# Editing a minibinder against a Gcp-like domain-containing protein

The target was a Gcp-like domain-containing protein from Eubacteriales.

Target sequence: MFILGIETTGRVGSVAIIDESGKTVNRVTTDSMSHLRELVPMIKELVDELGISLNELDAIAVSVGPGSFTGIRIGLATAKTLAQTLGKKCISVNSLEIFKEKADGDNKVAVIYNARRGQVYGAIYGNEGNELLVPGPYMLDEVLAVSKAYDDIKWYGDGVIAYADRLVGMNIAEPEEIYQSADMVCRCACQKLKRGEILDFAQLEPEYMRLPEAEQKLKDGRLAEEMARKMERYKN

Starting binder sequence: EEEDEDRIEELIEEAEEALENYIRAVTAPRNGDGDPDYFPDYFEDYTIEELLEAIREFFESLRELLLEELEDEKE

The predicted pose of the binder on its target:
């Protein structure tokens, strides 16, 4: 059994192949343009390293987001084209969901991706991988407030760098563990495959987790509008 | 045989067009803040021309990979 995993939702992209024993071989890009230029050559390197052909893959797994919209589309285009041409099934994974594996008896997990303007895409997983905060878009303050109810949280995702001043004193994962990676996609996909959670290539859809721009600006402005209303009146 | 190569070419052309159309749509002029207000896309510092060329190279690499796989199956 061989599953190809593709993770292109962040600044650092990667591909991996996992075998039946759970062992992975991995390649990682160095910057965003590398998602376009290196991804396919890296897939070829993986199959060559393993001494297999593309037709020996049993499934193609891809991270569908949240994350970089362009990065999501690159990963989906790669997975759909490979799966359709090779006649392979697909497995989609949420880019926050793959961090469930980091939870264990010693720590809970918070994962946050930077969504600008004090916002994140985030989740919190308990020691058994249970959702303490469901994956979704949040203000960072919301995630921080929920996290105060729990001890022993380890923090992941590029949001820990983007909002480092807000996370002083927190247990931050080591730099090599902070980012989503294709080996994590592969391990998540193995569990999904065992549960029969497989898709045809045409069923692959992005998971953006964004509100439309107009709704986002309205949400961002509600506090300011409320404060303006309070200040405006009050004169009887 | 030739039908398989034609099918690969069609799939690549469709996928490339879809991604190029997306890139043109998100780089089109608009009122207000634009793309940086949503999510770091990590491609903001590249021109549309640079992105379209890299996309072309990406799909050319994908085509070559798939055509090589097809040839290996015959050997």
């Amino acid at each position: 059994m061989f599953i190809l995993g593709i993770e292109t939702t962040g600044r650092v992209g990667s591909v991996a192949i996992i075998d039946e024993s759970g062992k992975t071989v991995n390649r990682v890009t160095t910057d965003s343009m590398s998602h376009l230029r290196e991804l396919v050559p890296m897939i070829k390197e993986l199959v060559d390293e393993l001494g297999i052909s593309l037709n020996e893959l049993d499934a193609i797994a891809v991270s569908v987001g949240p994350g970089s919209f362009t990065g999501i589309r690159i990963g989906l285009a790669t997975a759909k084209t490979l799966a359709q041409t090779l006649g392979k099934k697909c497995i989609s994974v949420n880019s926050l969901e793959i961090f469930k594996e980091k939870a264990d008896g010693d720590n809970k997990v918070a994962v946050i991706y930077n969504a600008r303007r004090g916002q994140v895409y985030g989740a919190i997983y308990g020691n058994e991988g249970n959702e303490l905060l469901v994956p979704g878009p949040y203000m960072l303050d919301e995630v921080l407030a929920v996290s105060k109810a729990y001890d022993d949280i380890k923090w992941y995702g590029d949001g820990v760098i983007a909002y480092a001043d807000r996370l002083v004193g927190m247990n931050i994962a080591e730099p090599e563990e902070i980012y989503q990676s294709a080996d994590m996609v592969c391990r998540c996909a193995c569990q999904k495959l065992k549960r029969g959670e497989i898709l045809d290539f045409a069923q692959l859809e992005p998971e953006y987790m964004r509100l439309p721009e107009a709704e986002q600006k309205l949400k961002d402005g509600r506090l300011a509008e409320e404060m303006a209303r309070k200040m405006e009146r009050y004169k009887n | 045989e030739e039908e398989d190569e034609d099918r690969i070419e069609e799939l690549i052309e469709e996928a490339e067009e879809a991604l190029e159309n997306y890139i043109r749509a998100v780089t089109a002029p608009r009122n207000g803040d634009g793309d940086p207000d949503y999510f770091p896309d990590y491609f903001e510092d590249y021109t549309i021309e640079e992105l379209l060329e890299a996309i072309r190279e990406f799909f050319e690499s994908l085509r070559e990979l798939l055509l090589e796989e097809l040839e290996d199956e015959k050997e």

All structures and changes in binding described here were predicted by computation, and none was measured.

## Trial 1: F43E

We began in the binder's loop with F43E, and the modelled interaction got far weaker. The phenylalanine had rested against target S32, T70 and I74, whereas glutamate offered only a hydrogen bond to T70. The binder also shifted, and its F39, P40 and D41 each lost some contact. A charged group was probably a poor substitute for a ring beside the nonpolar I74. We kept the starting design.

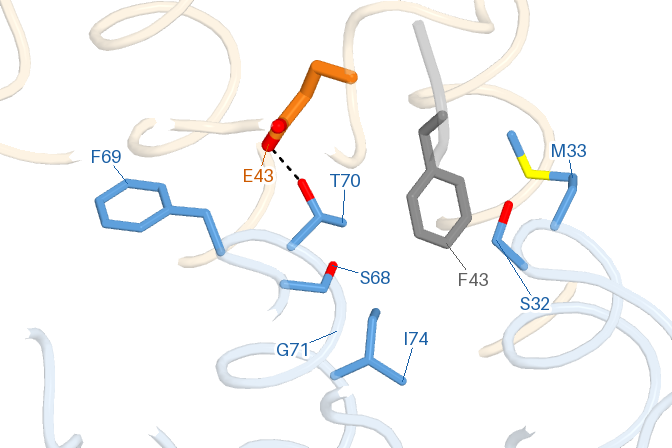
F43E near target S32, T70 and I74, with the old side chain in gray, the new one in orange and target residues in blue. Here and below, any dashes link polar atoms that lie close in one sampled model; the text goes by what most predictions agree on, which may be fewer bonds.

## Trial 2: E50D

E50D, in the binder's second helix, was predicted to be tolerated, with no gain, and was set aside. Glutamate had only grazed target M33, and aspartate grazed M33 and R37, while binder L51 came against M33. Shortening a peripheral side chain without altering its charge apparently mattered little.

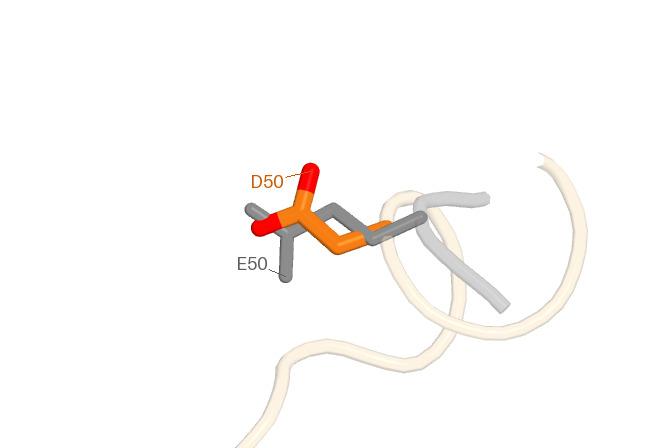
E50D, with no target residue near enough to draw.

## Trial 3: E73N

Near the end of the same helix, E73N ranked level with the starting design, which stayed in place. Glutamate had leaned on target N55 and hydrogen-bonded to it. The shorter, neutral asparagine kept just the bond, suggesting that no charge was needed here.

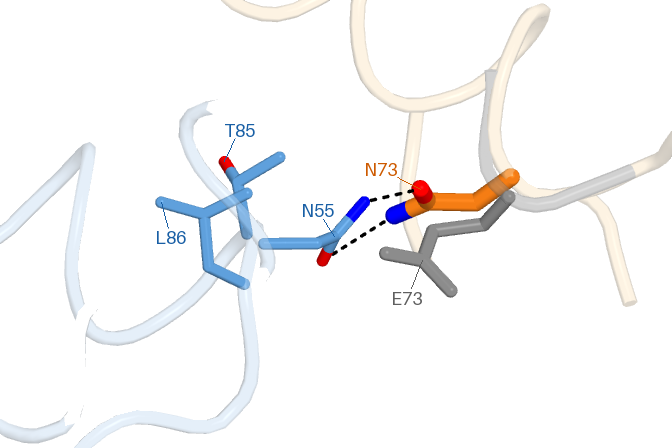
E73N beside target N55, T85 and L86, with the old binder laid onto the new pose.

## Trial 4: F58H

With F58H, in the middle of the second helix, the modelled interaction got stronger. Phenylalanine had made nonpolar contact with target L36, V40, I74 and T78. Histidine sat against L36, L39 and T78, and it formed hydrogen bonds to the L36 backbone and to T78.

Why might a more polar ring have suited this patch? A threonine hydroxyl and a backbone group can be bonding partners even in greasy surroundings, and histidine probably gained by engaging them while still supplying a flat ring. Elsewhere, binder F43 reached target H35, and binder D41 lost some contact with target S68, F69 and T70. F58H was carried forward as the best design so far.

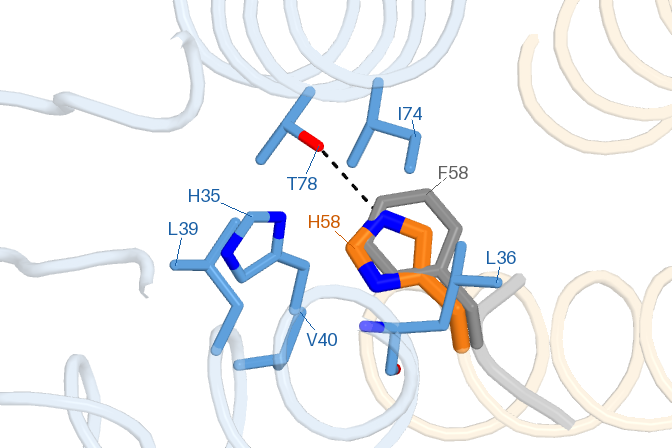
F58H among target H35, L36, L39, V40, I74 and T78.

## Trial 5: A18E

A18E, in the first helix, made no appreciable difference to the ranking and was dropped. Neither alanine nor glutamate held a lasting contact with the target, so the added charge seemingly had nothing to act on.

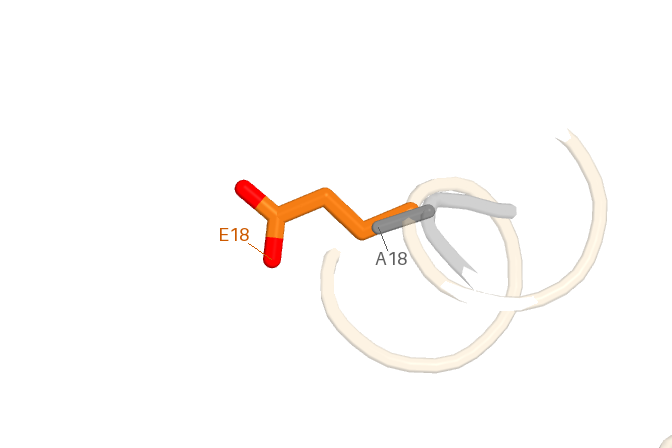
A18E, with no target residue within drawing distance.

## Trial 6: D35K

Reversing a loop charge with D35K left the modelled interaction about as strong as before. Aspartate had touched target K217 but also lain near the negative E213, while lysine found no stable partner. Relief from repulsion may have offset the lost contact, or both may have been minor. The aspartate stayed.

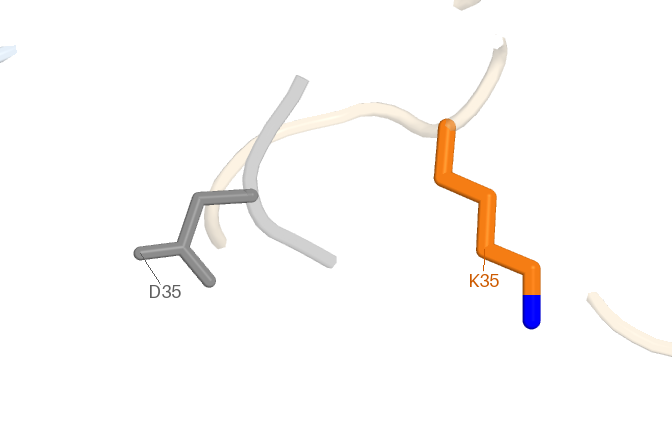
D35K, with the old binder overlaid on the new pose and no target residue close enough to show.

## Trial 7: A54M

Back in the second helix, A54M was predicted to be tolerated but no more. Alanine had touched target M33 and L36, and the longer methionine touched only L36. As the binder shifted, its R7 gained a hydrogen bond to the target Q84 backbone, its Y42 lost a backbone bond to target S32, and its I55 left L36. The added bulk seemed to rearrange the interface without improving it, so we kept alanine.

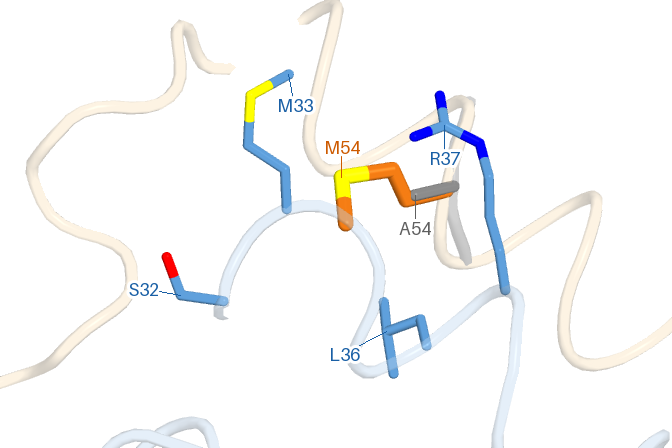
A54M beside target S32, M33, L36 and R37.

## Trial 8: Y42P

The loop edit Y42P ranked alongside the best design so far and was not adopted. Tyrosine had lain against target G10, R11 and S68, hydrogen-bonding to D158 and, through its own backbone, to S32. Proline gave up G10 and D158 but touched R11, S32 and S68 and preserved the backbone bond. The ring and its hydroxyl thus appeared dispensable.

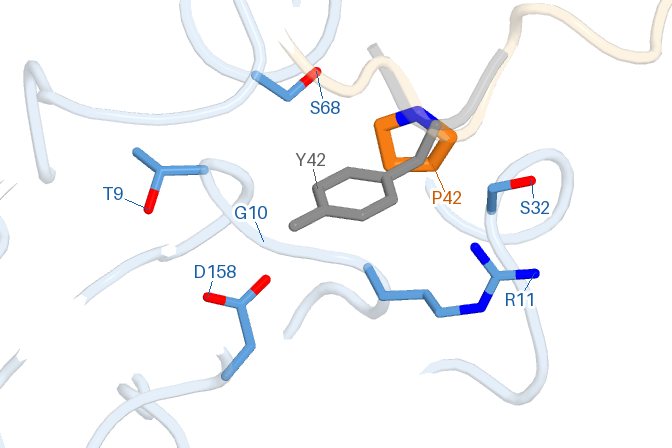
Y42P with target G10, R11, S32, S68 and D158.

## Trial 9: Y38A

Trimming another loop tyrosine, Y38A, had little effect on the modelled interaction. In the best design so far the ring lay against target E213 and K217, whereas alanine merely brushed target R116. Those ring contacts probably contributed little, but the edit brought no advantage and was left behind.

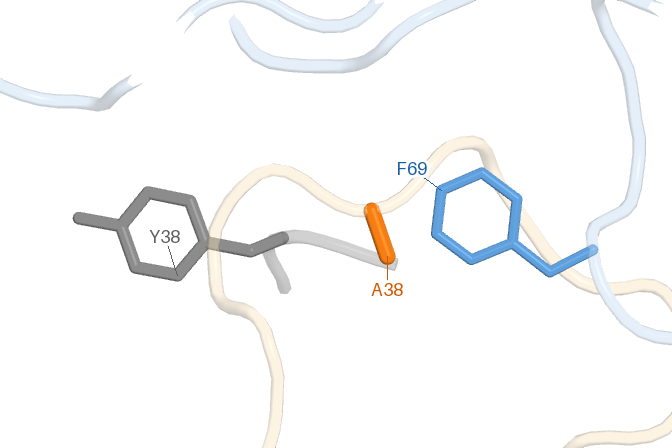
Y38A near target F69, with the old binder laid onto the new pose.

## Trial 10: E69D

E69D, late in the second helix, was predicted to be neutral. Glutamate had nestled against target S53, L54 and N55, with hydrogen bonds to S53, N55 and the backbone of L54 and N55. The shorter aspartate retained only contact with L54 and a bond to N55. The contacts did not explain why this loss cost so little. Glutamate remained.

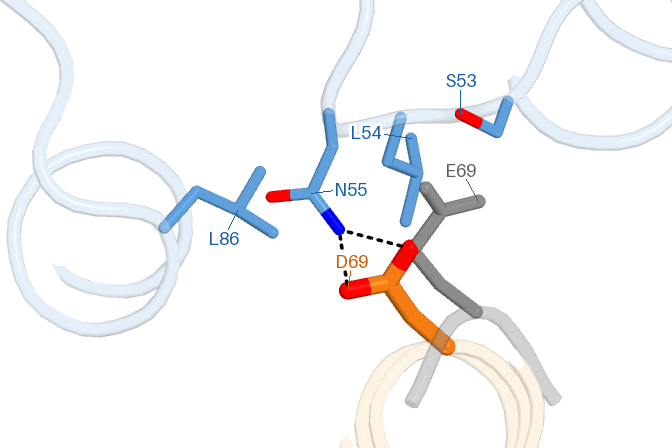
E69D beside target S53, L54, N55 and L86.

## Trial 11: Y42R

We returned to the loop with Y42R, and the ranking hardly moved. Arginine gave up the tyrosine's contacts with target G10, S32, S68 and D158 and lay against R11, D31 and H35. It made a salt bridge to D31, perhaps offset by the nearby positive charge of R11. Binder Y46 and L62 gained contacts, while D41 and I55 lost some. The edit was not kept.

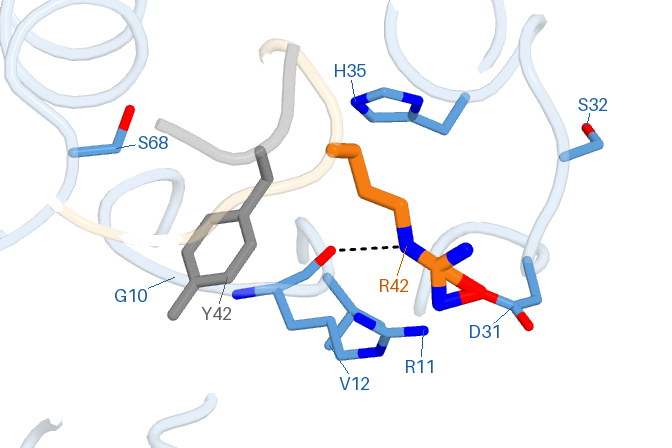
Y42R among target G10, R11, D31, S32, H35 and S68.

## Trial 12: L11I

L11I, in the first helix, was predicted to be advantageous. Leucine had touched target Q84, and isoleucine reached T81 as well. A helical turn away, binder R7 gained hydrogen bonds to the backbone of target Q84 and T85.

Leucine and isoleucine are both nonpolar and equal in size, so shape was the likely cause: branching nearer the backbone may have seated this helix more snugly on the target's helix. L11I joined F58H in the best design so far.

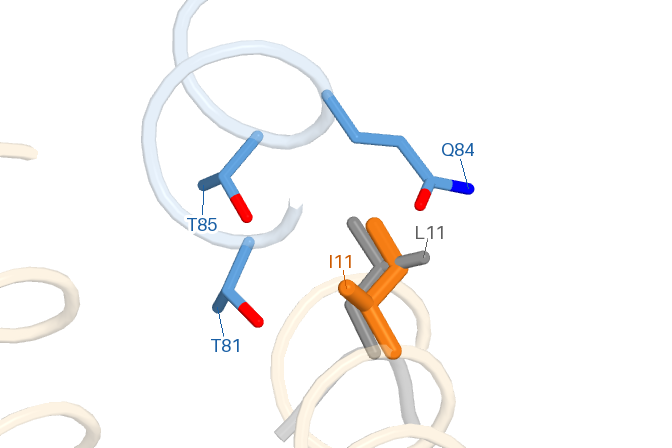
L11I against target T81, Q84 and T85.

## Trial 13: D45E

D45E ranked about the same as the L11I+F58H design and was discarded. It lengthened a loop side chain and conserved the charge, and neither version engaged the target consistently.

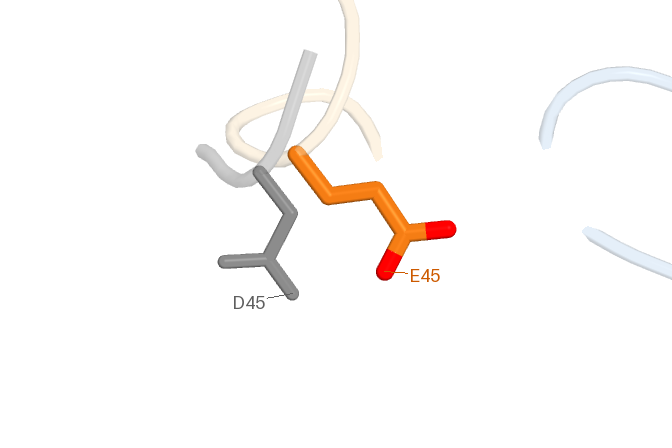
D45E, with no target residue close enough to appear.

## Trial 14: E73Q

With E73Q, near the binder's end, the modelled interaction held steady. Glutamine only skimmed target N55, losing the glutamate's hydrogen bond, and binder E69 also lost part of its contact with N55. Together with E73N, this suggested that neither the charge nor the bond at position 73 was essential. We stayed with glutamate.

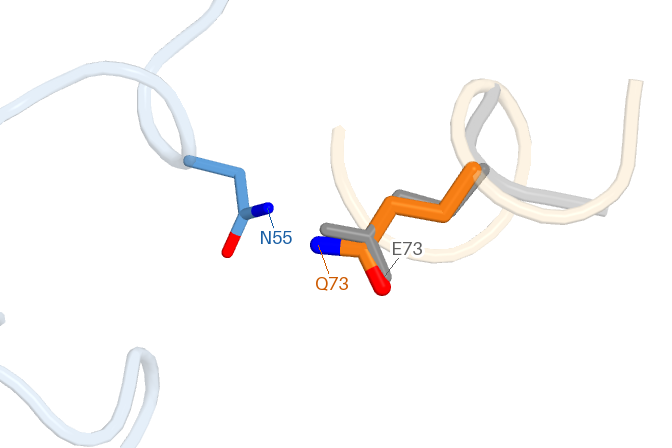
E73Q next to target N55.

## Trial 15: Y38P

Y38P was predicted to be tolerated in the loop, without a benefit that would carry it forward. By now the tyrosine lay against target F69 and E213 and hydrogen-bonded to the A214 backbone. Proline made only glancing contact with target A115, R116, Q119, Y121 and R210, while binder D37 moved against F69. As with alanine, the ring seemed replaceable.

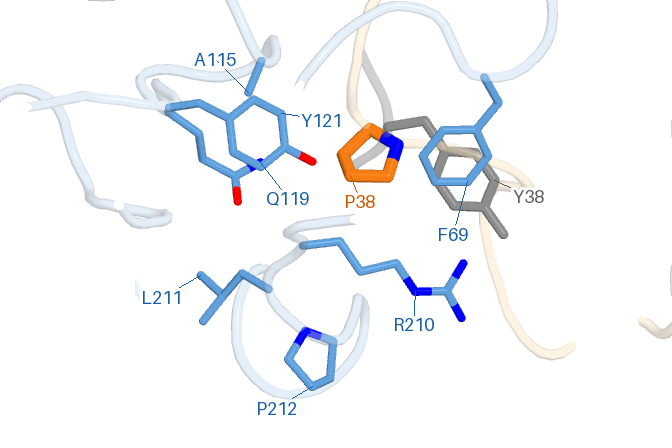
Y38P near target F69, A115, Q119, Y121 and R210.

## Trial 16: D37T

Next door, D37T ranked neither clearly higher nor lower and was not retained. Aspartate had hovered at the edge of target A115, R117 and Q119, whereas threonine hydrogen-bonded through its backbone to target R116. Binder F39 and D41 also picked up contact with target F69 and T70, respectively. The contacts did not reveal why these additions brought no gain.

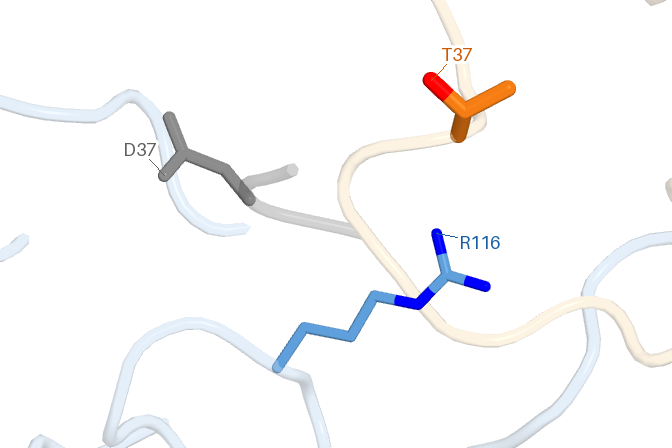
D37T beside target R116, with the old binder overlaid on the new pose.

## Trial 17: F39A

Removing a loop ring with F39A left the modelled interaction essentially unchanged. Phenylalanine had fitted against target G67, Y113, N114 and Y121. Alanine touched A115 and Y121, and binder D41 gained contact with target T70. The rest of the loop may have been enough to hold this region in place. The edit was not carried forward.

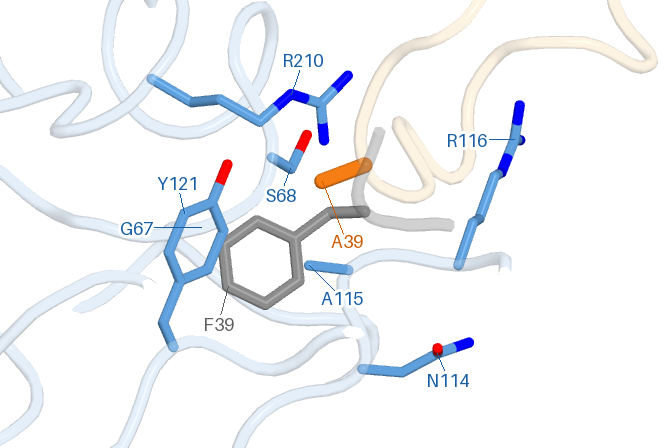
F39A among target G67, N114, A115 and Y121.

## The final design

The best design overall was L11I+F58H, which ranked higher than the start and had a confidently predicted interface.

Final binder sequence: EEEDEDRIEEIIEEAEEALENYIRAVTAPRNGDGDPDYFPDYFEDYTIEELLEAIREHFESLRELLLEELEDEKE

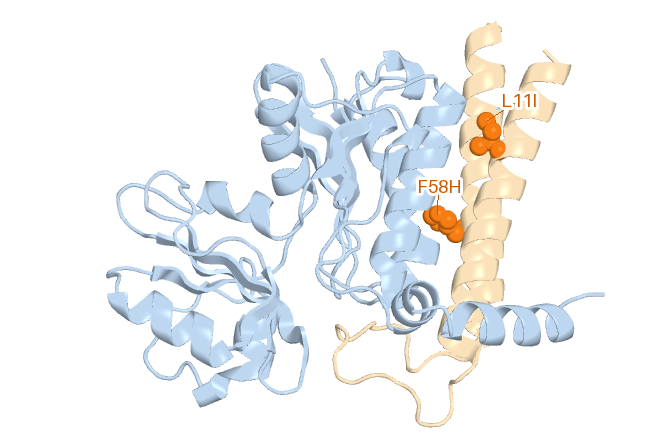
The whole final complex, with the target in pale blue, the binder in pale orange and the side chains changed by L11I+F58H as orange spheres.

## What this target wanted from a binder

On the binder's helices, the predictions favored a close match of shape and chemistry. At position 58 they preferred histidine to phenylalanine, probably because its ring could both fit against and hydrogen-bond to target L36 and T78. At position 11 they preferred isoleucine to leucine against target T81 and Q84, with binder R7 bonding to the target backbone nearby.

Around these sites, binder I8, L19, I55, L62, L65 and L66 supplied nonpolar contact, and binder E44, E57 and E68 formed salt bridges with target R116, R37 and K44, respectively. Binder D41 hydrogen-bonded to the target stretch from S68 to T70. None of these was edited, so their importance was inferred from structure alone.

In the loop, the predictions favored keeping phenylalanine at position 43, against target S32, T70 and I74, and avoiding glutamate there, the only replacement tried. They were indifferent to the tested losses of rings at binder positions 38, 39 and 42 and of hydrogen bonds at 69 and 73, each made separately. Nor did they reward extra bulk at 54 or edits to side chains that scarcely reached the target. What they favored was a nonpolar ring at 43, a hydrogen-bonding ring at 58 and a nonpolar side chain branched near the backbone at 11.